Nanobody edits against bacteriophage lambda head decoration protein D

The surface that this binder covers on bacteriophage lambda head decoration protein D is built from strands, loops and a little helix. The binder is a nanobody, a single antibody domain with three variable loops, CDR1 to CDR3. Every structure and every effect on binding described here comes from computation, not experiment.

Target sequence: MTAPSRTSEAYTPDSLHGGDFPIRTLPGTLITGQNLARGALLGKITVGGKLTLSLAAAEDGSEVPYGILAEAVDATAGDKPAIVYVAGDFVENEITFGAGHTAATVRDGLRALGLHIRKAMEV

Starting binder sequence: QLQLVESGGGLVQAGGSMRLSCAASGSISDYQMGWHRQAPGKQRELVAAIRGGKTYYDDSVKGRFTISRDNTKNTVYLQMNSLKVEDTAVYYCARESLRGGEYDYWGQGTQVTVSS

In silico complex, binder last:
Amino acid sequence: MTAPSRTSEAYTPDSLHGGDFPIRTLPGTLITGQNLARGALLGKITVGGKLTLSLAAAEDGSEVPYGILAEAVDATAGDKPAIVYVAGDFVENEITFGAGHTAATVRDGLRALGLHIRKAMEV
Amino acid sequence: QLQLVESGGGLVQAGGSMRLSCAASGSISDYQMGWHRQAPGKQRELVAAIRGGKTYYDDSVKGRFTISRDNTKNTVYLQMNSLKVEDTAVYYCARESLRGGEYDYWGQGTQVTVSS
């Protein structure tokens, strides 16, 4: 999310936490052939550093979740710039997990990175 | 503060082999470690990386270079076979940060020169 000012964010504060949860983004490059929606769980390919949907069976480093795609990107015809959430609080039902990943299997690794995923609030 | 020290570089004839070592002053077992190289006038590039039991290679070195790690000695190795003149570079050992994609500790580098 790139804004001229950082004075406000469009998010709903969690009353159980008592304050704003910071959201951080970094730019990246989505590799050719990917067409992904907002919320896709991305991995980073170790050699070259390009991003792709994280698949647990990958063997190029992208099997390790890296961040969450902030806006839909269509890289079908070539590499495209992407904005990636690298910190924040996210509802797991709004994340698209690649094959072999679930919220349960990735939660601890993402938490170590500053990405907190949680079940939808029903209280 | 982690320190990384490379050794094993030098002059080798094309087609030859060389093994680089990277000694760490602390534990590296939980981190991705990488070998990067920088040829004169070129940007530094990752050529091999290791995380746990998985290894990753740039296409230009795949099949010729092997990265390995001895966690009991806190040492990372790069076995370089079938060396080519274009492999001439300063080779750097580095540790990837936990965030990933950034290397936060670097060695001083060791020169590898491949003569024809």
């Amino acid at each position: 999310m790139t804004a001229p000012s950082r004075t406000s964010e469009a998010y709903t504060p969690d009353s159980l936490h008592g304050g704003d949860f910071p959201i951080r983004t970094l730019p990246g490059t989505l590799i050719t052939g990917q067409n992904l929606a907002r919320g896709a769980l991305l991995g980073k390919i170790t050699v070259g550093g390009k991003l792709t949907l994280s698949l647990a069976a990958a063997e190029d480093g992208s099997e390790v979740p890296y961040g969450i795609l902030a806006e839909a990107v269509d890289a079908t015809a070539g590499d495209k710039p992407a904005i990636v959430y690298v910190a924040g609080d996210f509802v797991e039902n709004e994340i698209t997990f690649g094959a072999g990943h679930t919220a349960a299997t990735v939660r601890d690794g993402l938490r170590a990175l500053g990405l907190h995923i949680r079940k939808a609030m029903e209280v | 503060q982690l320190q990384l020290v490379e050794s094993g570089g030098g002059l080798v004839q094309a087609g030859g082999s060389m093994r680089l070592s990277c000694a760490a002053s602390g534990s590296i077992s939980d981190y991705q470690m990488g070998w990067h190289r920088q040829a004169p006038g070129k940007q530094r590039e990752l050529v091999a990386a290791i995380r746990g039991g998985k290894t990753y290679y740039d296409d230009s070195v795949k099949g010729r270079f092997t990265i390995s790690r001895d966690n009991t000695k806190n040492t990372v190795y790069l076995q370089m076979n079938s060396l080519k003149v274009e492999d001439t570079a300063v080779y750097y050992c580095a540790r990837e940060s936990l965030r990933g994609g950034e290397y936060d500790y670097w060695g001083q580098g060791t020169q590898v020169t491949v003569s024809s």

Residues are numbered sequentially along each chain, without an antibody scheme. Each round edits the best design so far, initially the starting binder, which has no reliable predicted placement on the target.

1. Is the nanobody a worse binder after Gly100Tyr in CDR3? Yes, it is predicted to bind worse. A large aromatic residue replaces a flexible glycine, but neither version docks reliably, so no contacts explain the loss. The edit is dropped.

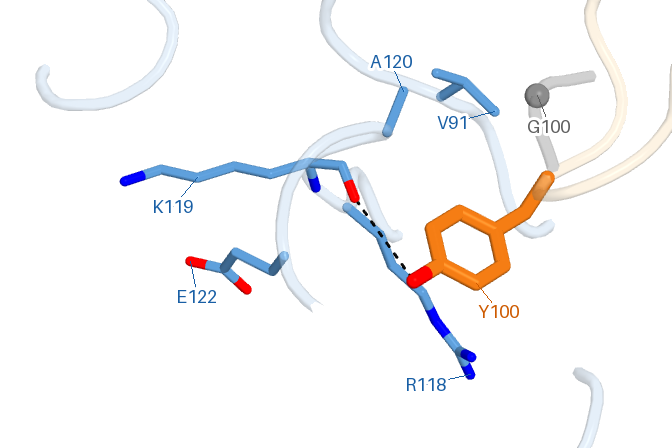
Gly100Tyr is overlaid near target Val91, Arg118 and Lys119, with the old residue gray, the new one orange and target residues blue. In every panel, a dashed line is a polar contact in that particular model; the text counts only contacts that most of the models share.

2. Do Tyr56His and Asp58Ser in CDR2, with Gly100Arg and Gly101Trp in CDR3, cost us anything in binding? Yes, predicted binding falls. The set adds positive charge and puts bulky side chains where two glycines were. The binder's placement stays uncertain, and none of the edits is kept.

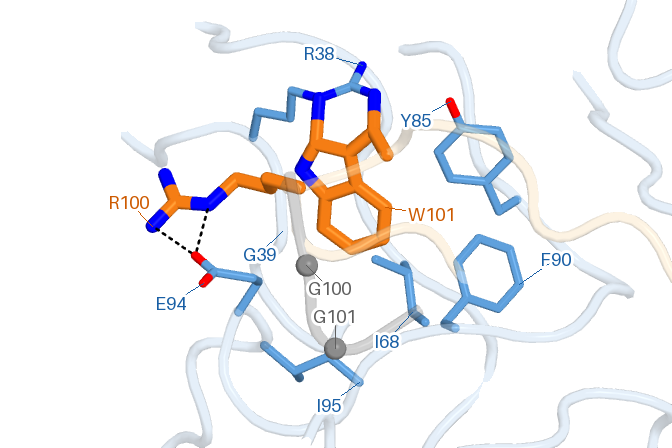
Gly101Trp and Gly100Arg are shown with target Arg38, Tyr85, Phe90 and Glu94.

3. Could Ala49Gly, Tyr56Phe and Tyr57Phe in CDR2, with Arg99Tyr in CDR3, weaken the interaction? Unlikely; it is expected to stay similar. Both CDR2 rings survive without their hydroxyls, while position 99 loses its charge. The edits may be mild or may offset one another, and the starting binder is retained.

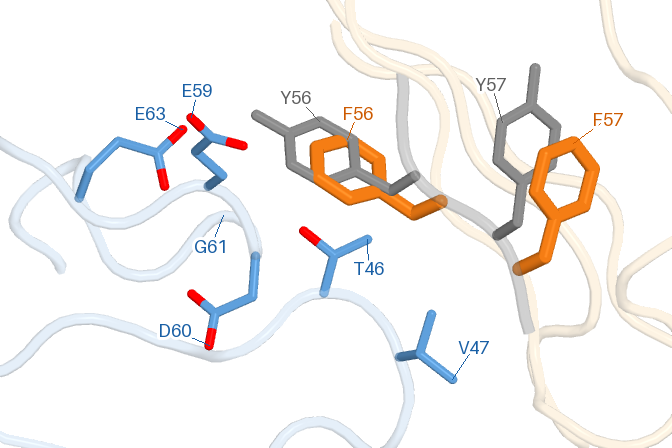
Tyr56Phe and Tyr57Phe appear with target Thr46, Val47, Asp60 and Glu63.

4. What's the predicted effect on binding of Lys54Pro and Asp58Phe in CDR2, with Arg99Gln and Gly101Glu in CDR3? Negative. Two positive side chains disappear and proline constrains the CDR2 backbone, but without a dependable complex the cause is unclear. The set is discarded.

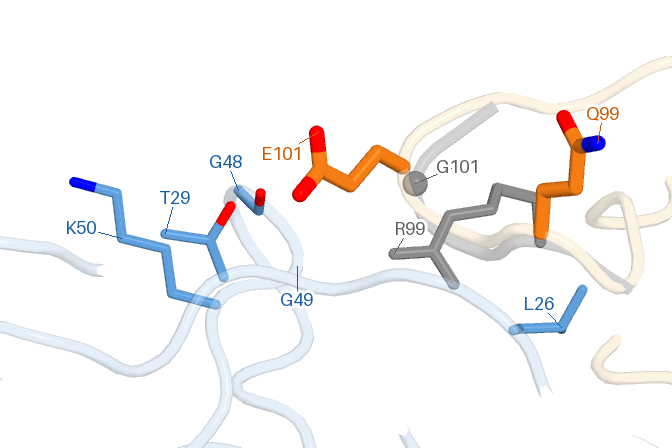
Arg99Gln and Gly101Glu are drawn with target Leu26, Thr29 and Lys50.

5. Is the binder worse than the best design so far after Ser97Gly, Arg99Thr, Gly101Arg and Tyr103Arg? Yes, its modelled binding is weaker. CDR3 becomes more positive and loses an aromatic ring, yet finds no definite site. These edits are left behind.

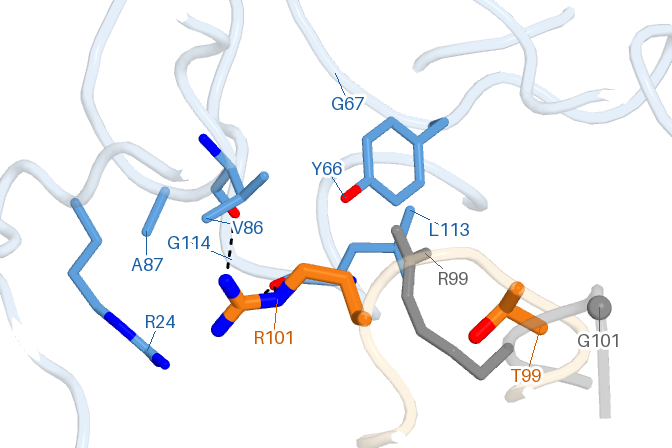
Arg99Thr and Gly101Arg are shown with target Arg24, Tyr66, Val86 and Leu113.

6. Does Arg99Thr alone cost us anything in binding? Yes, a loss is predicted. A long, charged CDR3 side chain becomes short and neutral, with no trustworthy contacts to show why that matters here. The binder keeps Arg99.

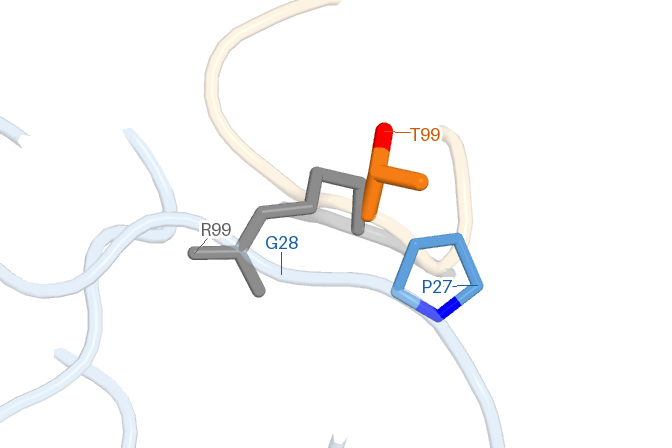
Arg99Thr appears with target Pro27 and Gly28.

7. Could Tyr57Ile weaken the interaction with the target? Yes, the prediction is that it does. A branched aliphatic side chain replaces a CDR2 ring. This might disturb the loop's own packing, though no settled complex supports that inference. The tyrosine stays.

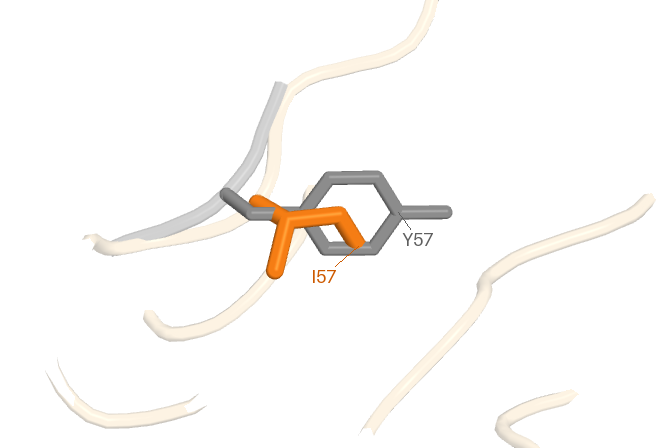
Tyr57Ile is shown with no target residue close enough to draw.

8. What's the computed effect on binding of Ala49Gln, Tyr56Ser and Asp58Ile in CDR2, with Arg99Trp in CDR3? Negative. CDR2 gives up a ring and a charge, while CDR3 gains a large aromatic group. Docking remains unresolved, no single edit can be blamed, and all are dropped.

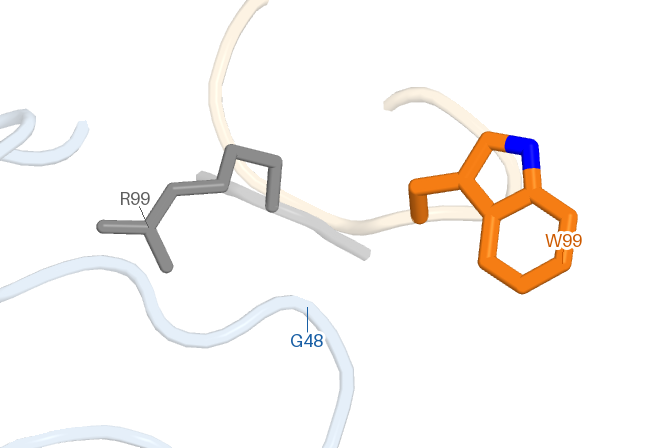
Arg99Trp is drawn with target Gly48.

9. Is the nanobody a worse binder after Gly100Leu? Yes, it is expected to bind worse. Like tyrosine, leucine adds hydrophobic bulk without establishing a clear binding position, which suggests that bulk at this CDR3 position is not enough by itself. The glycine remains.

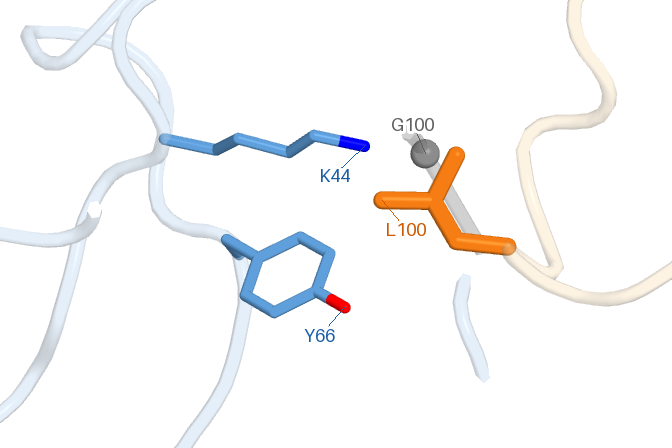
Gly100Leu appears with target Lys44 and Tyr66.

10. Does Gly52Arg in CDR2, with Ser97Gly, Arg99Ile and Gly101Arg in CDR3, cost us any binding? Yes, computed binding declines. The edits add net positive charge and change where glycine lets the loops bend. There is no firm interface to interpret, and the set is rejected.

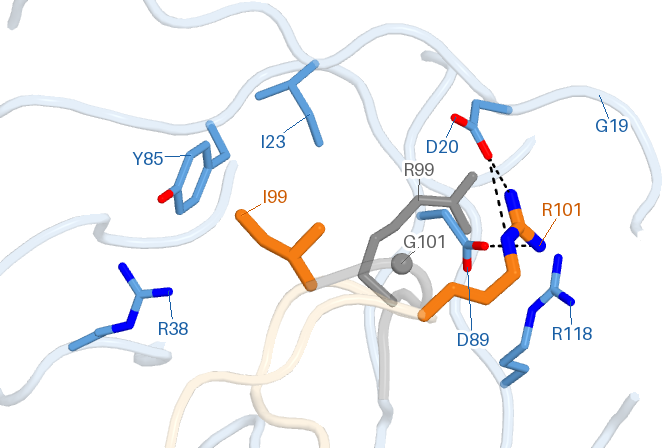
Arg99Ile and Gly101Arg are shown with target Asp20, Ile23, Tyr85 and Asp89.

11. Could Tyr56Arg weaken the interaction? Yes, weaker binding is predicted. A flat CDR2 ring gives way to a flexible, charged chain. The ring may be useful, but neither complex is certain enough to show how. The binder keeps Tyr56.

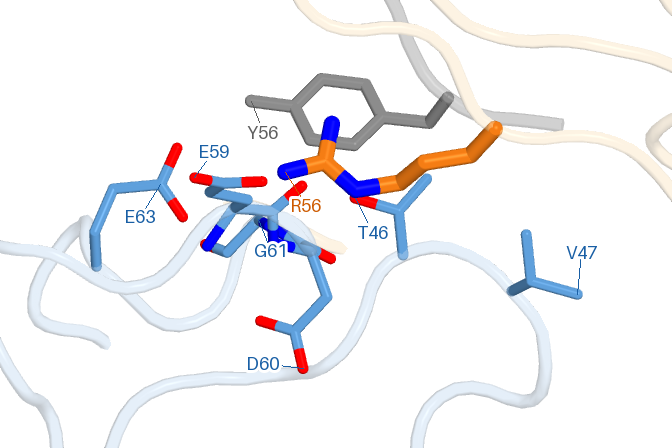
Tyr56Arg is drawn with target Thr46, Glu59, Asp60 and Glu63.

12. What's the modelled effect on binding of Gln32Asn in CDR1, Lys54Arg in CDR2, and Arg99Leu and Gly100Ile in CDR3? Negative. The first two edits are conservative, and the others make CDR3 greasier. That added hydrophobicity brings no defined placement, and the starting binder remains the best design so far.

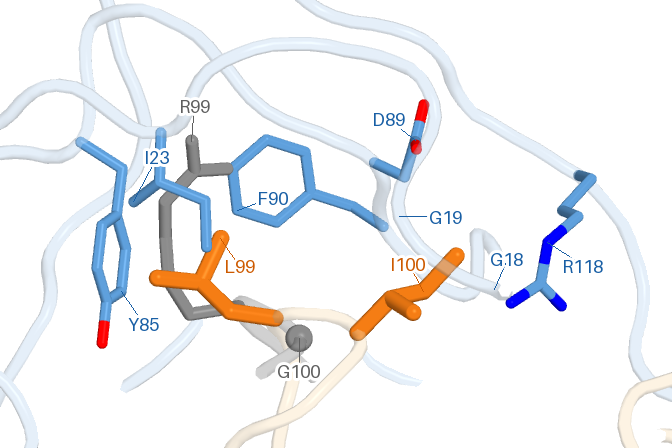
Arg99Leu and Gly100Ile appear with target Ile23, Tyr85 and Phe90.

13. Is the binder worse after Ser97Asp, Leu98Phe, Gly100Tyr and Gly101Pro in CDR3? No, it is predicted to bind far better, and it now docks in a definite position. Binder Phe98 nestles against target Val64, Pro65, Tyr66 and Leu113, a largely nonpolar patch suited to a ring, and forms a backbone hydrogen bond with target Lys44. Binder Tyr100 lies against target Arg24 and Leu26. The binder's Asp97 and Pro101 make no lasting target contact but may shape the loop. Gly100Tyr was unfavorable alone, so any benefit from it seems to depend on its neighbors. All four edits are carried forward.

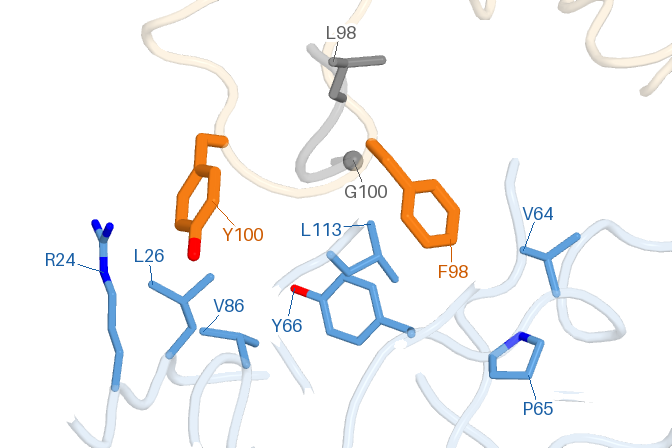
Leu98Phe and Gly100Tyr are shown with target Arg24, Leu26, Val64, Tyr66 and Leu113.

14. Does Phe98Leu cost us anything in binding? Yes, predicted binding drops. Leucine preserves the backbone hydrogen bond with target Lys44 but loses the packing against target Val64, Pro65, Tyr66 and Leu113. This reversal isolates the ring's contribution: leucine is also hydrophobic, but is probably too small to span the patch. The binder keeps Phe98.

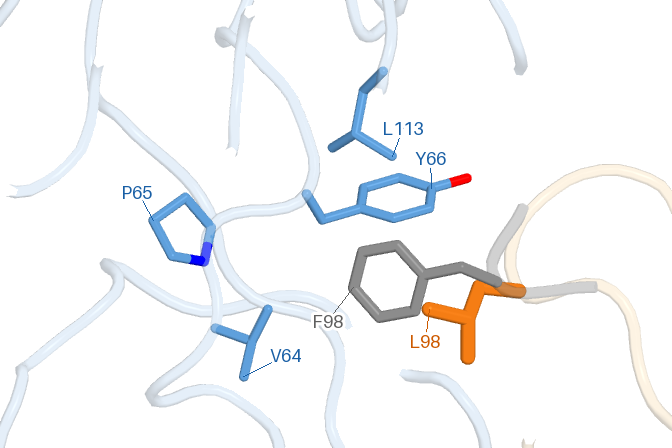
Phe98Leu is drawn with target Val64, Pro65, Tyr66 and Leu113.

15. Could Gly52Arg in CDR2, with Asp97Ser, Phe98Leu and Arg99Ile in CDR3, weaken the interaction? Yes, it is expected to weaken greatly, and the placement becomes uncertain. Besides its Phe98 ring, the binder loses Arg99, which rested against target Tyr66, Val86 and Leu113 and hydrogen-bonded to the backbones of the latter two. Binder Gly52 and Asp97 had no persistent target contacts. Phe98Leu alone preserved docking, so the other edits probably add to the damage. None is kept.

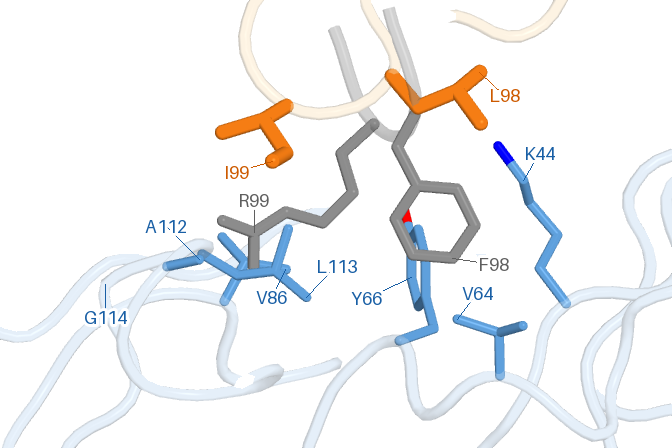
Arg99Ile and Phe98Leu appear with target Lys44, Tyr66, Val86 and Leu113.

16. What's the predicted effect of Arg99Thr on binding in this CDR3? Positive. Threonine still touches target Val86 but gives up arginine's hydrogen bonds and its packing against target Tyr66 and Leu113, so the contacts do not explain the gain. Perhaps a compact, neutral residue fits better once it is flanked by the binder's Phe98 and Tyr100. The same edit was unfavorable in round 6, so its value depends on the surrounding loop. Thr99 joins the best design so far.

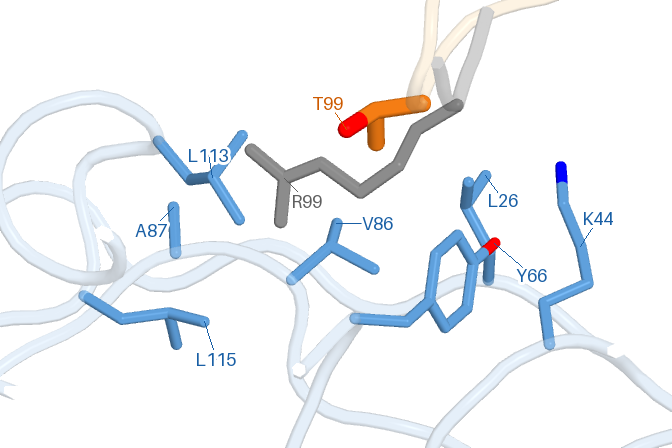
Arg99Thr is shown with target Leu26, Tyr66, Val86 and Leu113.

17. Is the binder worse after Phe98Leu, now that it carries Thr99? Yes, it is predicted to bind far worse. Again the backbone hydrogen bond with target Lys44 survives, while contact with target Val64, Pro65, Tyr66 and Leu113 is lost. The penalty may exceed that of round 14 because binder Arg99 is no longer there to cover part of the same patch. The phenylalanine stays.

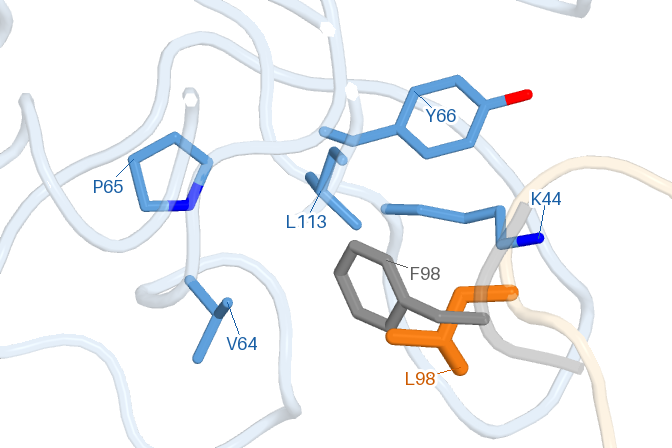
Phe98Leu is drawn with target Lys44, Val64, Pro65, Tyr66 and Leu113.

18. Does Gly53Asp in CDR2, with Asp97Thr, Phe98Leu and Thr99Arg in CDR3, cost us any binding? Yes, a large loss is computed, and reliable docking goes too. The binder gives up its Phe98 ring and the threonine that met target Val86. Yet it still docked with Leu98 and Arg99 in round 14, which points to Gly53Asp, Asp97Thr or both as an added burden. Neither position touched the target consistently, so loop shape or charge may be responsible. The set is discarded.

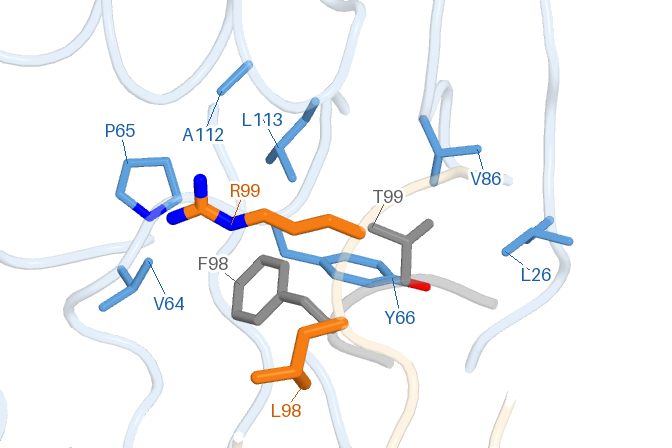
Phe98Leu and Thr99Arg appear with target Val64, Tyr66, Val86 and Leu113.

19. Could Tyr56Trp in CDR2 weaken the interaction? Yes, it is predicted to weaken it sharply. Binder Tyr56 lies against the target loop residues Thr46, Asp60 and Gly61, whereas the tryptophan variant has no dependable placement. The larger double ring may not fit this surface, so being aromatic is apparently not enough. The tyrosine is retained.

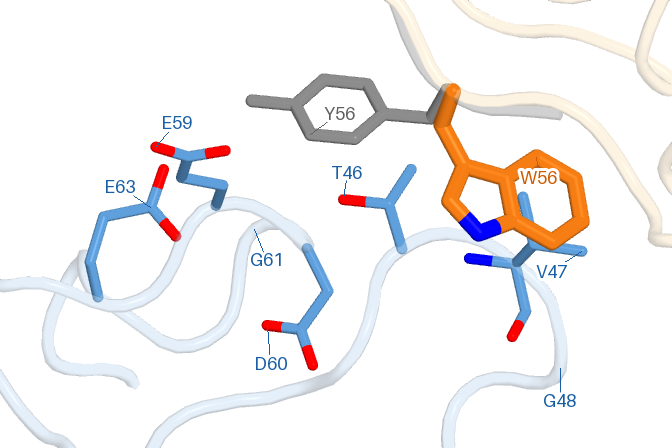
Tyr56Trp is shown with target Thr46, Val47, Asp60 and Gly61.

The best design overall comes from round 16 and is predicted to bind far better than the start. It carries Ser97Asp, Leu98Phe, Arg99Thr, Gly100Tyr and Gly101Pro, and its interface is modelled with confidence.

Final binder sequence: QLQLVESGGGLVQAGGSMRLSCAASGSISDYQMGWHRQAPGKQRELVAAIRGGKTYYDDSVKGRFTISRDNTKNTVYLQMNSLKVEDTAVYYCAREDFTYPEYDYWGQGTQVTVSS

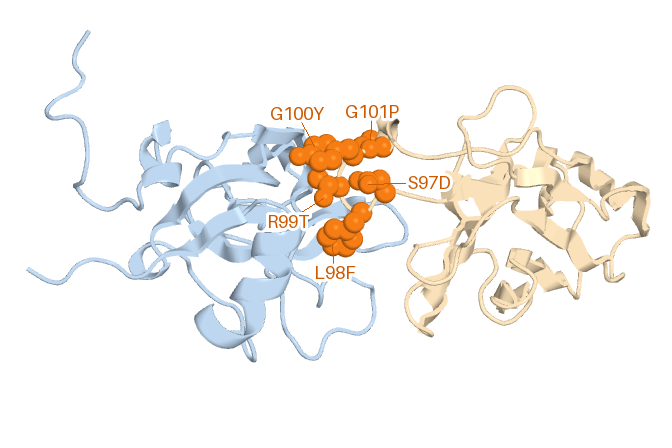
The whole final complex is shown with the target pale blue, the binder pale orange and side chains that differ from the start as orange spheres.

Against this target, the predictions favor a CDR3 with two aromatic rings separated by a compact residue. The clearest preference is for phenylalanine at binder position 98, covering target Val64, Pro65, Tyr66 and Leu113, with a backbone hydrogen bond to target Lys44. Beside it, binder Thr99 meets target Val86, and binder Tyr100 now rests on target Leu26 and Val86. The binder's Asp97 and Pro101 may support this arrangement, though neither is tested alone.

Unchanged residues supply the rest of the modelled interface. Binder position 56 favors a tyrosine-sized ring against target Thr46, Asp60 and Gly61. Binder Lys54 offers a positive charge for a salt bridge with target Glu63, binder Asp58 touches target Val47, and the binder's framework Leu46 lies against target Thr46 and Val47, although no round isolates these three.

The predictions argue against leucine at binder position 98, tryptophan or arginine at 56, and added bulk at 100 in an otherwise unchanged loop. They also favor judging CDR3 as a unit, since threonine at 99 improves predicted binding only once the residues around it have changed.